The target is the antitoxin component, Xre family, of a toxin-antitoxin system from Fusobacterium. The sequence used may be one domain of it.

Target sequence: MINTELLKQKIDSSGYRFSWIAKQLKLSSYGFRKKLNNDTEFKVSEVSKICKILTINDKERDTIFFCKD

Starting binder, a nanobody, with both chains numbered sequentially as shown rather than by an antibody scheme: DVQLVESGGGLVQPGGSLRLSCAASGRTVSSLHTGWFRQAPGKAREFVVAILRNGKILDAVSLEGRFTISRDNAKNTVYLQINSLRPEDTAVYYCASVEDDSDSFGPEPEEMSYWGQGTLVTVSS

The predicted pose of the binder on its target:
Amino acid sequence: MINTELLKQKIDSSGYRFSWIAKQLKLSSYGFRKKLNNDTEFKVSEVSKICKILTINDKERDTIFFCKD
Amino acid sequence: DVQLVESGGGLVQPGGSLRLSCAASGRTVSSLHTGWFRQAPGKAREFVVAILRNGKILDAVSLEGRFTISRDNAKNTVYLQINSLRPEDTAVYYCASVEDDSDSFGPEPEEMSYWGQGTLVTVSS
Repeated sequence: MINTELLKQKIDSSGYRFSWIAKQLKLSSYGFRKKLNNDTEFKVSEVSKICKILTINDKERDTIFFCKD
Repeated sequence: DVQLVESGGGLVQPGGSLRLSCAASGRTVSSLHTGWFRQAPGKAREFVVAILRNGKILDAVSLEGRFTISRDNAKNTVYLQINSLRPEDTAVYYCASVEDDSDSFGPEPEEMSYWGQGTLVTVSS
């Protein structure tokens, strides 16, 4: 489970187009939306890439992607 | 229409610095998303850095912050400061802008509305 609201806030404030972010993760916009809604899980490589793109530091990454339960 | 003219390219030594200029006409730079792309021989044109019309700066992570964009609205010009130049930075550098209603930017070359002619930066070895 990821913190959907925090990740959506990072995406919205980034200035990058949603479809472009999805493309960088090698996902369709639909596939990316499913992961954002906790319908499917992010791969480790996708977490690494999206944190670099959105300038998410290690503390924020842990809060967003590595929440309890 | 919008015209973009790059200048400031040239031959530099490794470790040196260079400032490129992109003079715009037809529209104010504060009303455009403006970015820099580069194309090395035999490679695809790649995104370097952009400044959005609202002032937000987007940069390519792989360039390790060596590239700094700024905007001078009085001169209607966007600048690219390139520091710690390396031979792999050798490329033609292009200024590009987007005439788009959104406040988001997709740094794809095919999404750009206007392009400059490019300015060559060569870093000797």

Every structure and every effect on binding described here was computed, not measured in an experiment.

## Candidate 1: G106D

The change replaced G106, in the binder's CDR3, with aspartate. Binding of the binder after G106D was predicted to be far better than that of the starting design.

Glycine has no side chain to offer, and G106 made only marginal contact with target R17 and W20. D106 packed against both. Nearby, binder S104 gained a hydrogen bond to R17, while binder E111 lost its salt bridge with the same arginine. A likely reason for the gain is that an acidic side chain suits the positive charge of R17. G106D was carried forward, and the best design so far now had aspartate at 106.

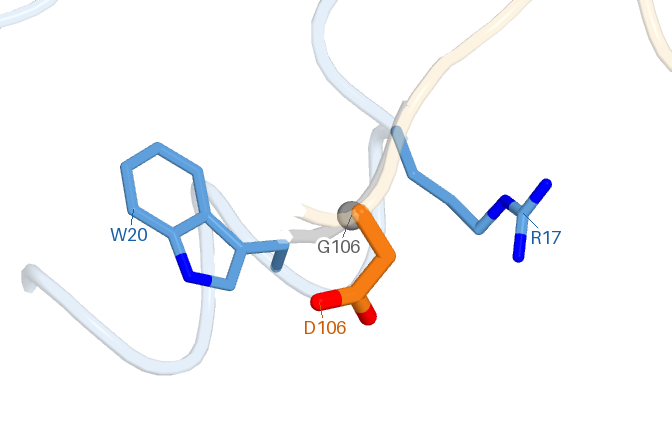
Close-up of G106D, with the old residue in gray, the new side chain in orange, and target R17 and W20 in blue. The close-ups each come from a single predicted structure, whose polar contacts are dashed; the text goes by what most predictions agree on, which may be fewer bonds.

## Candidate 2: N54R

The change put arginine in place of N54, in the binder's CDR2. With N54R, the binder was expected to bind about as tightly as the best design so far.

N54 had no lasting contact with the target, and R54 found none either. The swap added length and a positive charge, but in the model neither met a partner. That fits a position lying outside the working part of the interface. The best design so far kept N54.

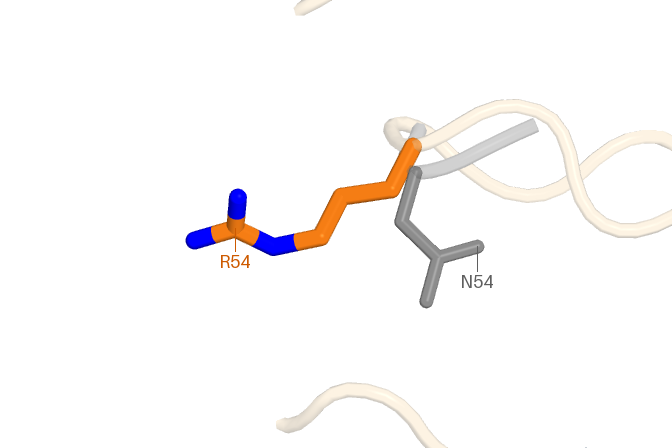
Close-up of N54R, where no target residue is close enough to be drawn.

## Candidate 3: D106H

The change returned to CDR3 and replaced D106 with histidine. So, the D106H variant versus the best design so far: the variant was predicted to bind far more weakly.

D106 had been packing on target R17 and W20. With histidine there, the model no longer settled on a trustworthy placement of the binder, so no new contacts can be read for H106. Histidine is aromatic and could in principle suit a tryptophan, but it lacks aspartate's negative charge. Losing that match to R17 is a plausible reason for the drop. D106 stayed.

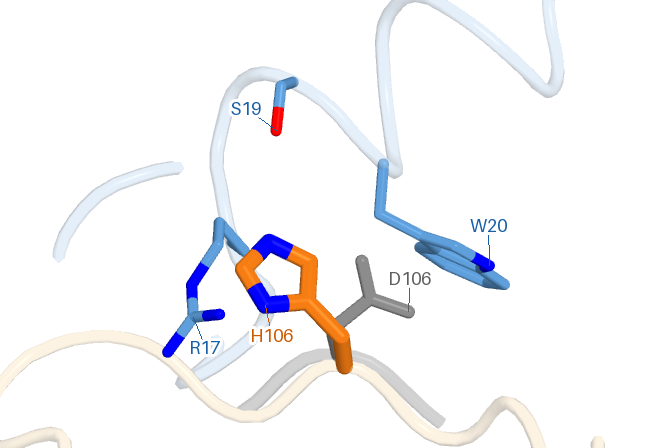
Close-up of D106H, laid onto the earlier design's pose, with target R17, S19 and W20.

## Candidate 4: S104G/D106W

Two CDR3 changes came together: S104 became glycine and D106 became tryptophan. Introduced into the best design so far, S104G/D106W was predicted to produce a large loss in binding to the target.

S104 had been one of the busiest residues facing target R17, with a hydrogen bond from its backbone, a further hydrogen bond and packing. D106 packed on R17 and W20. Neither replacement could be placed with confidence. Glycine removes the serine hydroxyl, and tryptophan swaps a small acid for a large, uncharged ring system; either could have hurt, and this pair cannot say which did. Both original residues were kept.

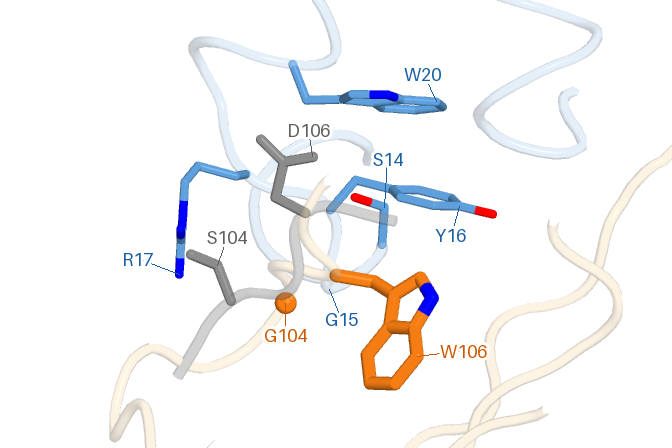
Close-up of S104G/D106W, laid onto the earlier design's pose, with target S14, G15, Y16, R17 and W20.

## Candidate 5: D106L

The change replaced D106 in CDR3 with leucine. Binding of the target by this binder after D106L was predicted to deteriorate sharply against the best design so far.

Leucine is nonpolar, and it could not be placed reliably where D106 had packed on target R17 and W20. The greasy face of W20 might seem to welcome it, but R17 shares the site, and leucine offers that arginine neither charge nor polarity. This is the probable weakness of the change, though the contacts cannot confirm it. D106 remained in the best design so far.

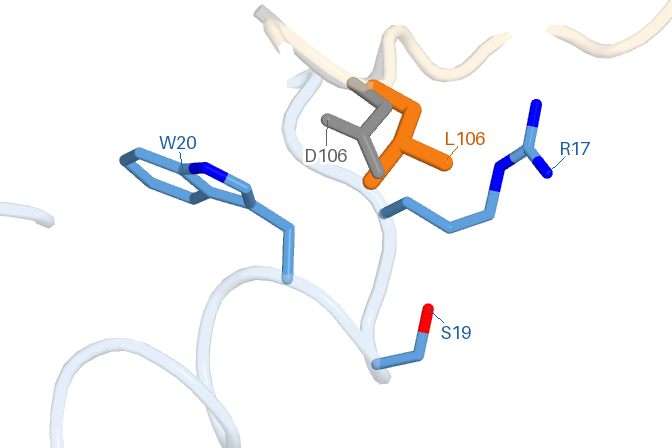
Close-up of D106L, with target R17, S19 and W20.

## Candidate 6: L58I/S102G

This pair spanned two loops: L58 in CDR2 became isoleucine, and S102 in CDR3 became glycine. With L58I/S102G in the binder, predicted binding to the target went down, and by a large margin.

At 58 little changed, since leucine and isoleucine both packed on target G15 and Y16. At 102 the serine had held a hydrogen bond to target R17, and the glycine had no lasting contact. The lost hydrogen bond is the more visible damage, so S102G is the likelier culprit, but the pair alone does not prove it. Neither change was carried forward.

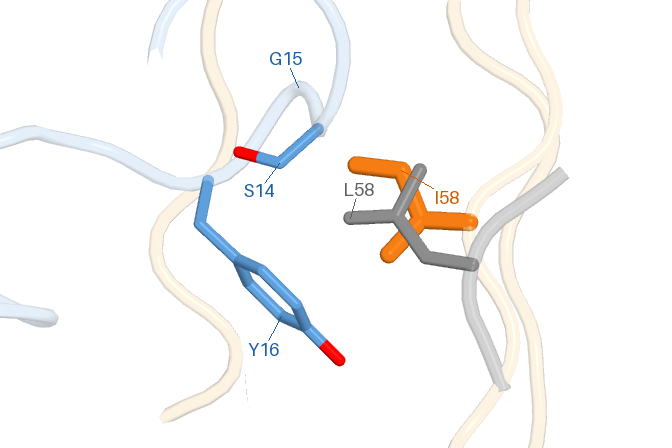
Close-up of L58I, with target S14, G15 and Y16.

## Candidate 7: E108D

The change shortened E108, in CDR3, to aspartate. Binding of the binder after E108D was predicted to be on par with that of the best design so far.

The contacts did shift. E108 had hydrogen-bonded to target W20 and packed on it, whereas D108 formed a salt bridge with target K23 instead. Both side chains are acidic, and the likely reading is that one favorable contact was traded for another. The best design so far kept E108.

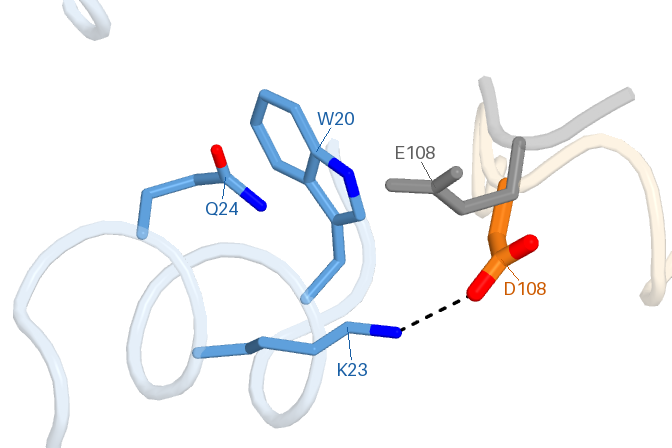
Close-up of E108D, with target W20, K23 and Q24.

## Candidate 8: D100W/F105S

Two CDR3 changes were made together: D100 became tryptophan and F105 became serine. With D100W/F105S, the binder was expected to bind far less tightly than the best design so far.

D100 had formed a salt bridge with target R17, which uncharged tryptophan cannot do. F105 had met target G15 and R17 through hydrogen bonds between the two backbones. Neither new residue had a dependable position in the model. Loss of the charge pair at 100 is a reasonable suspect, but the share owed to F105S cannot be separated here. D100 and F105 both stayed.

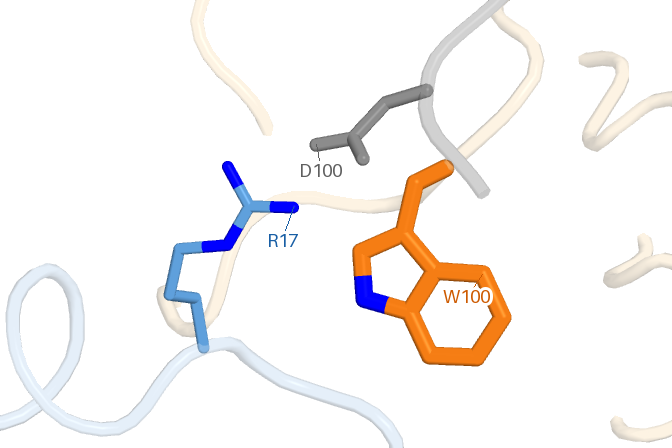
Close-up of D100W, laid onto the earlier design's pose, with target R17.

## Candidate 9: S102A/P107K

Again two CDR3 residues changed: S102 became alanine and P107 became lysine. So, the S102A/P107K variant versus the best design so far: the variant was predicted to bind much more weakly.

S102 had hydrogen-bonded to target R17, and P107 had packed on target Y16 and W20. The prediction gave no reliable placement for either replacement. Alanine has no hydroxyl for hydrogen bonding, and lysine puts a charged chain where a compact nonpolar ring had met two aromatic residues. Either is a fair explanation, and the result does not choose between them. S102 and P107 were retained.

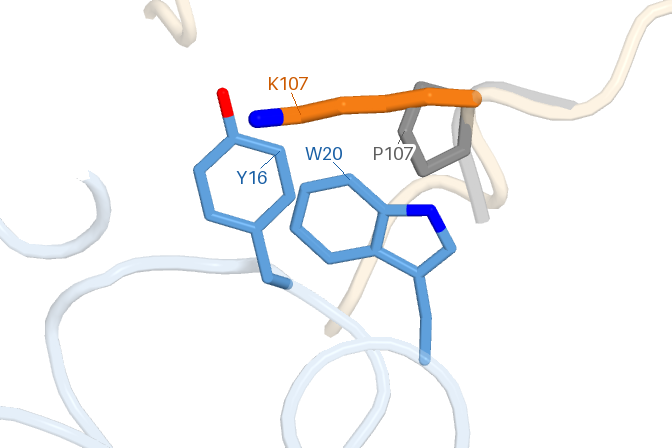
Close-up of P107K, laid onto the earlier design's pose, with target Y16 and W20.

## Candidate 10: L52N/D59V

Both changes lay in CDR2: L52 became asparagine and D59 became valine. Introduced into the best design so far, L52N/D59V was predicted to produce a loss in binding to the target, a clear one though smaller than the collapses seen with several CDR3 changes.

The contacts do not explain it. Residue 52 only grazed target G15 before and after, and residue 59 only grazed target Y16 before and after. One change swapped a nonpolar side chain for a polar one and the other did the reverse, with no way to tell which mattered. L52 and D59 were kept.

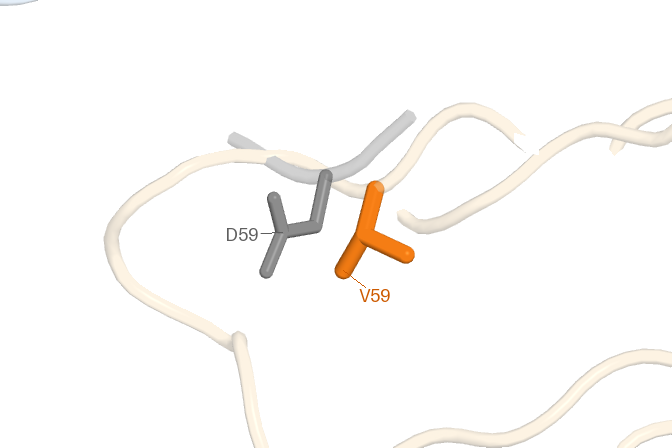
Close-up of D59V, where no target residue is close enough to be drawn.

## Candidate 11: L52K/L58F

Two CDR2 leucines changed at once: L52 to lysine and L58 to phenylalanine. Binding of the target by this binder after L52K/L58F was predicted to deteriorate greatly.

L52 had touched target G15 only lightly, while L58 had packed on G15 and Y16. No confident placement emerged for K52 or F58. Phenylalanine is bulkier than leucine and may not fit the same space, but lysine's added charge could equally be at fault. Both leucines stayed in the best design so far.

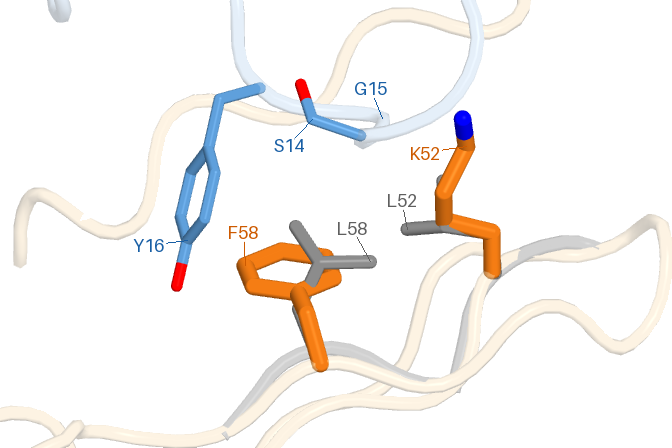
Close-up of L52K/L58F, laid onto the earlier design's pose, with target S14, G15 and Y16.

## Candidate 12: N54R/S102R

N54R returned, this time beside S102R in CDR3. With N54R/S102R in the binder, predicted binding to the target went up, a clear improvement on the best design so far.

R54 again had no lasting contact, and N54R alone had been neutral in this same background, so the gain most likely belongs to S102R. The contacts make it a surprising one. R102 gave up serine's hydrogen bond and sat near target R17, a like charge that would normally repel, yet it also packed on that residue. Its longer side chain may repay the cost through packing. Binder K56 lost its packing on target S14. Both changes were carried forward.

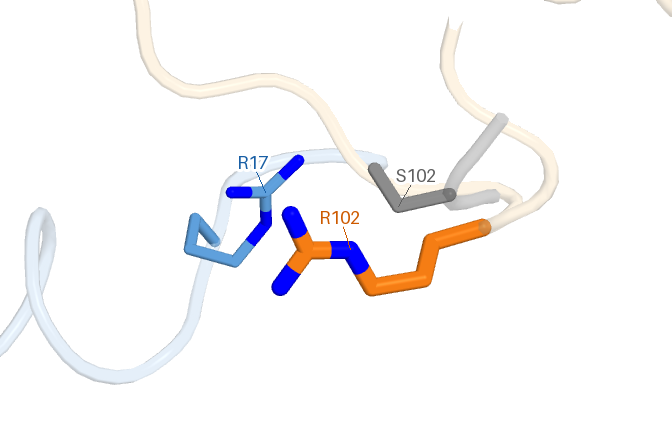
Close-up of S102R, with target R17.

## Candidate 13: L58I

The change replaced L58 in CDR2 with isoleucine, now on its own. Binding of the binder after L58I was predicted to be about equal to that of the best design so far.

Both side chains packed on target G15 and Y16. They are nonpolar and the same size, which probably explains the tie. The result also strengthens the case that S102G did the harm when it was paired with L58I, although the background had since changed. L58 stayed.

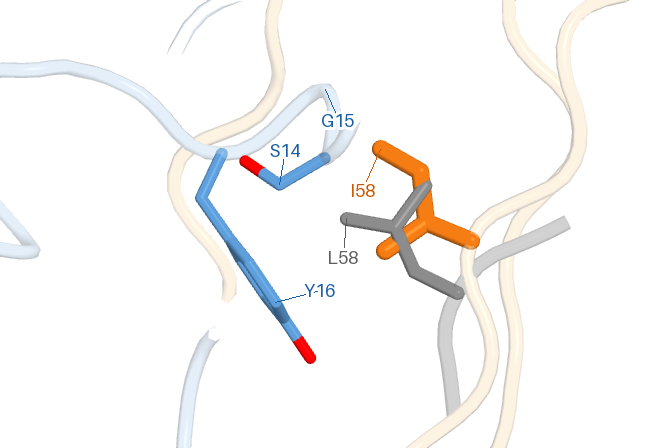
Close-up of L58I, with target S14, G15 and Y16.

## Candidate 14: R102Y/D106V

Two CDR3 changes came together: R102 became tyrosine and D106 became valine. With R102Y/D106V, the binder was expected to bind far less tightly than the best design so far.

R102 had packed on target R17, and D106 on R17 and W20. Neither Y102 nor V106 took up a position the model could support. Valine, like leucine before it, is nonpolar and brings no charge to R17, which may be part of the problem. The contribution of R102Y remains unknown. R102 and D106 were kept.

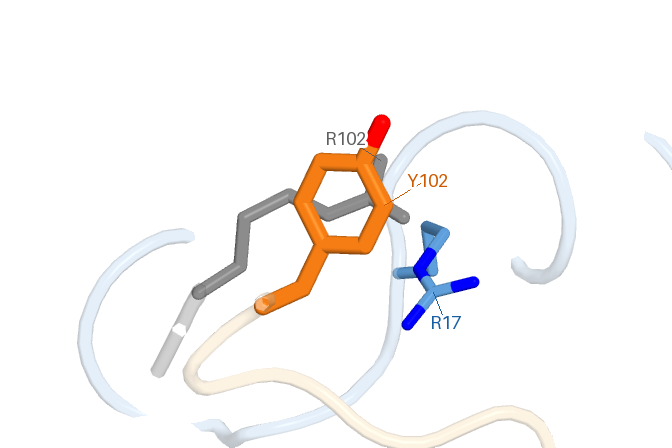
Close-up of R102Y, with target R17.

## Candidate 15: D106G/M112Q

D106 went back to glycine, and M112, also in CDR3, became glutamine. So, the D106G/M112Q variant versus the best design so far: the variant was predicted to bind far more weakly.

Residue 112 had no lasting contact in either form. At 106, packing on target R17 and W20 shrank to a slight touch on R17. Binder S104 lost its hydrogen bond to R17, and binder E111 regained its salt bridge there. This is the reverse of what G106D had done, so the missing side chain at 106 is the likely cause, though M112Q was never tested alone. Neither change was kept.

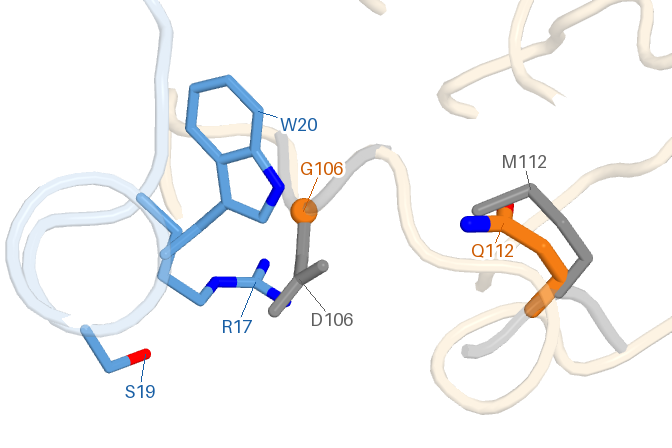
Close-up of D106G/M112Q, with target R17, S19 and W20.

## Candidate 16: F105N

The change replaced F105 in CDR3 with asparagine. Introduced into the best design so far, F105N was predicted to produce a large loss in binding to the target.

F105 reached target G15 and R17 through backbone-to-backbone hydrogen bonds, which any residue could in principle make. N105 nevertheless had no confident placement. The listed contacts therefore do not show why the side chain matters. Perhaps the large nonpolar ring helps the loop hold its shape, a role that polar asparagine would fill poorly. F105 stayed.

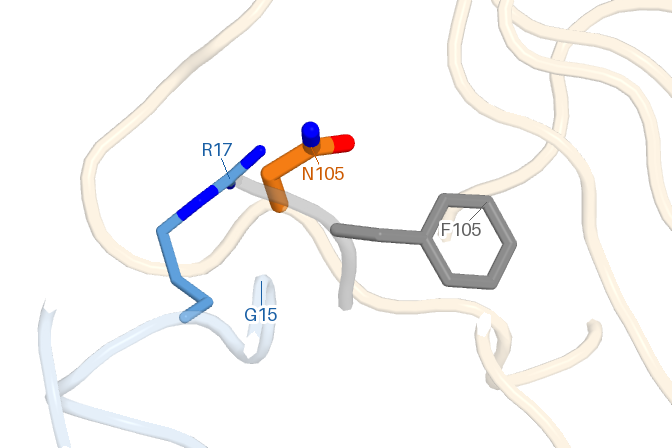
Close-up of F105N, laid onto the earlier design's pose, with target G15 and R17.

## Candidate 17: I57T/D106Y

I57 in CDR2 became threonine, and D106 in CDR3 became tyrosine. Binding of the target by this binder after I57T/D106Y was predicted to improve clearly on the best design so far.

Residue 57 had no lasting contact before or after. Y106 kept the packing on target R17 and W20 and extended it to S19. Tyrosine gives up the negative charge, but it brings a broad aromatic ring and a polar hydroxyl, which may suit this mixed surface. The contacts point to D106Y, but I57T was not tested separately and may have contributed. Both changes were carried forward.

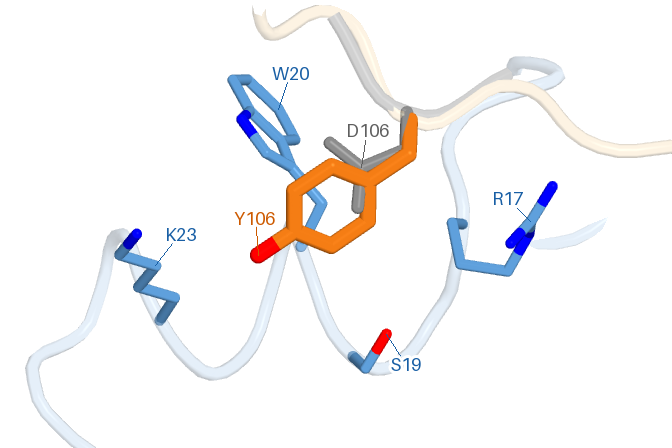
Close-up of D106Y, with target R17, S19, W20 and K23.

## The best design and what this target wants

The last candidate was the best overall, predicted to bind far better than the starting design. It carries N54R, I57T, S102R and G106Y relative to the start.

Final binder: DVQLVESGGGLVQPGGSLRLSCAASGRTVSSLHTGWFRQAPGKAREFVVAILRRGKTLDAVSLEGRFTISRDNAKNTVYLQINSLRPEDTAVYYCASVEDDRDSFYPEPEEMSYWGQGTLVTVSS

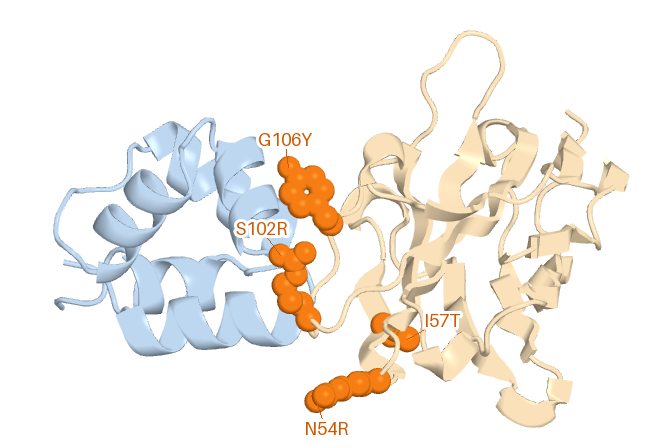
The whole final complex, with the target in pale blue, the binder in pale orange, and the side chains that differ from the start as orange spheres.

The predictions favor a binder that works CDR3 against target R17 and W20, with CDR2 supporting it at G15 and Y16.

Position 106 was the most sensitive. It favors a side chain that can pack on R17 and W20 while staying compatible with the arginine: aspartate did well, and tyrosine did better in company with I57T. Histidine and leucine each failed alone. Glycine, valine and tryptophan failed in pairs. Neither aromaticity nor bulk is therefore enough by itself.

At 102, arginine is favored over serine despite the like charge of R17. Glycine, alanine and tyrosine all appeared in losing pairs, with the evidence strongest against glycine. At 100, an acid that can pair with R17 looks worth keeping, and so does serine at 104, though each was tested only alongside another change.

Phenylalanine at 105 should stay: asparagine failed alone and serine failed in a pair, even though the listed contacts there come from the backbone. Proline at 107 suits Y16 and W20, and lysine is a doubtful replacement. At 108 either acid is predicted to serve, glutamate through W20 or aspartate through K23.

In CDR2, position 58 wants a medium-sized nonpolar side chain, leucine or isoleucine. Phenylalanine there is suspect but unproven. L52 and D59 are best left alone, since changing them together cost predicted binding for no visible reason. Position 54 tolerates arginine without clear benefit, and threonine at 57 is at least compatible with the best design.

Above all, the predictions advise against removing the side chain at 106 or putting a purely nonpolar one there, and against disturbing several R17-facing residues at once.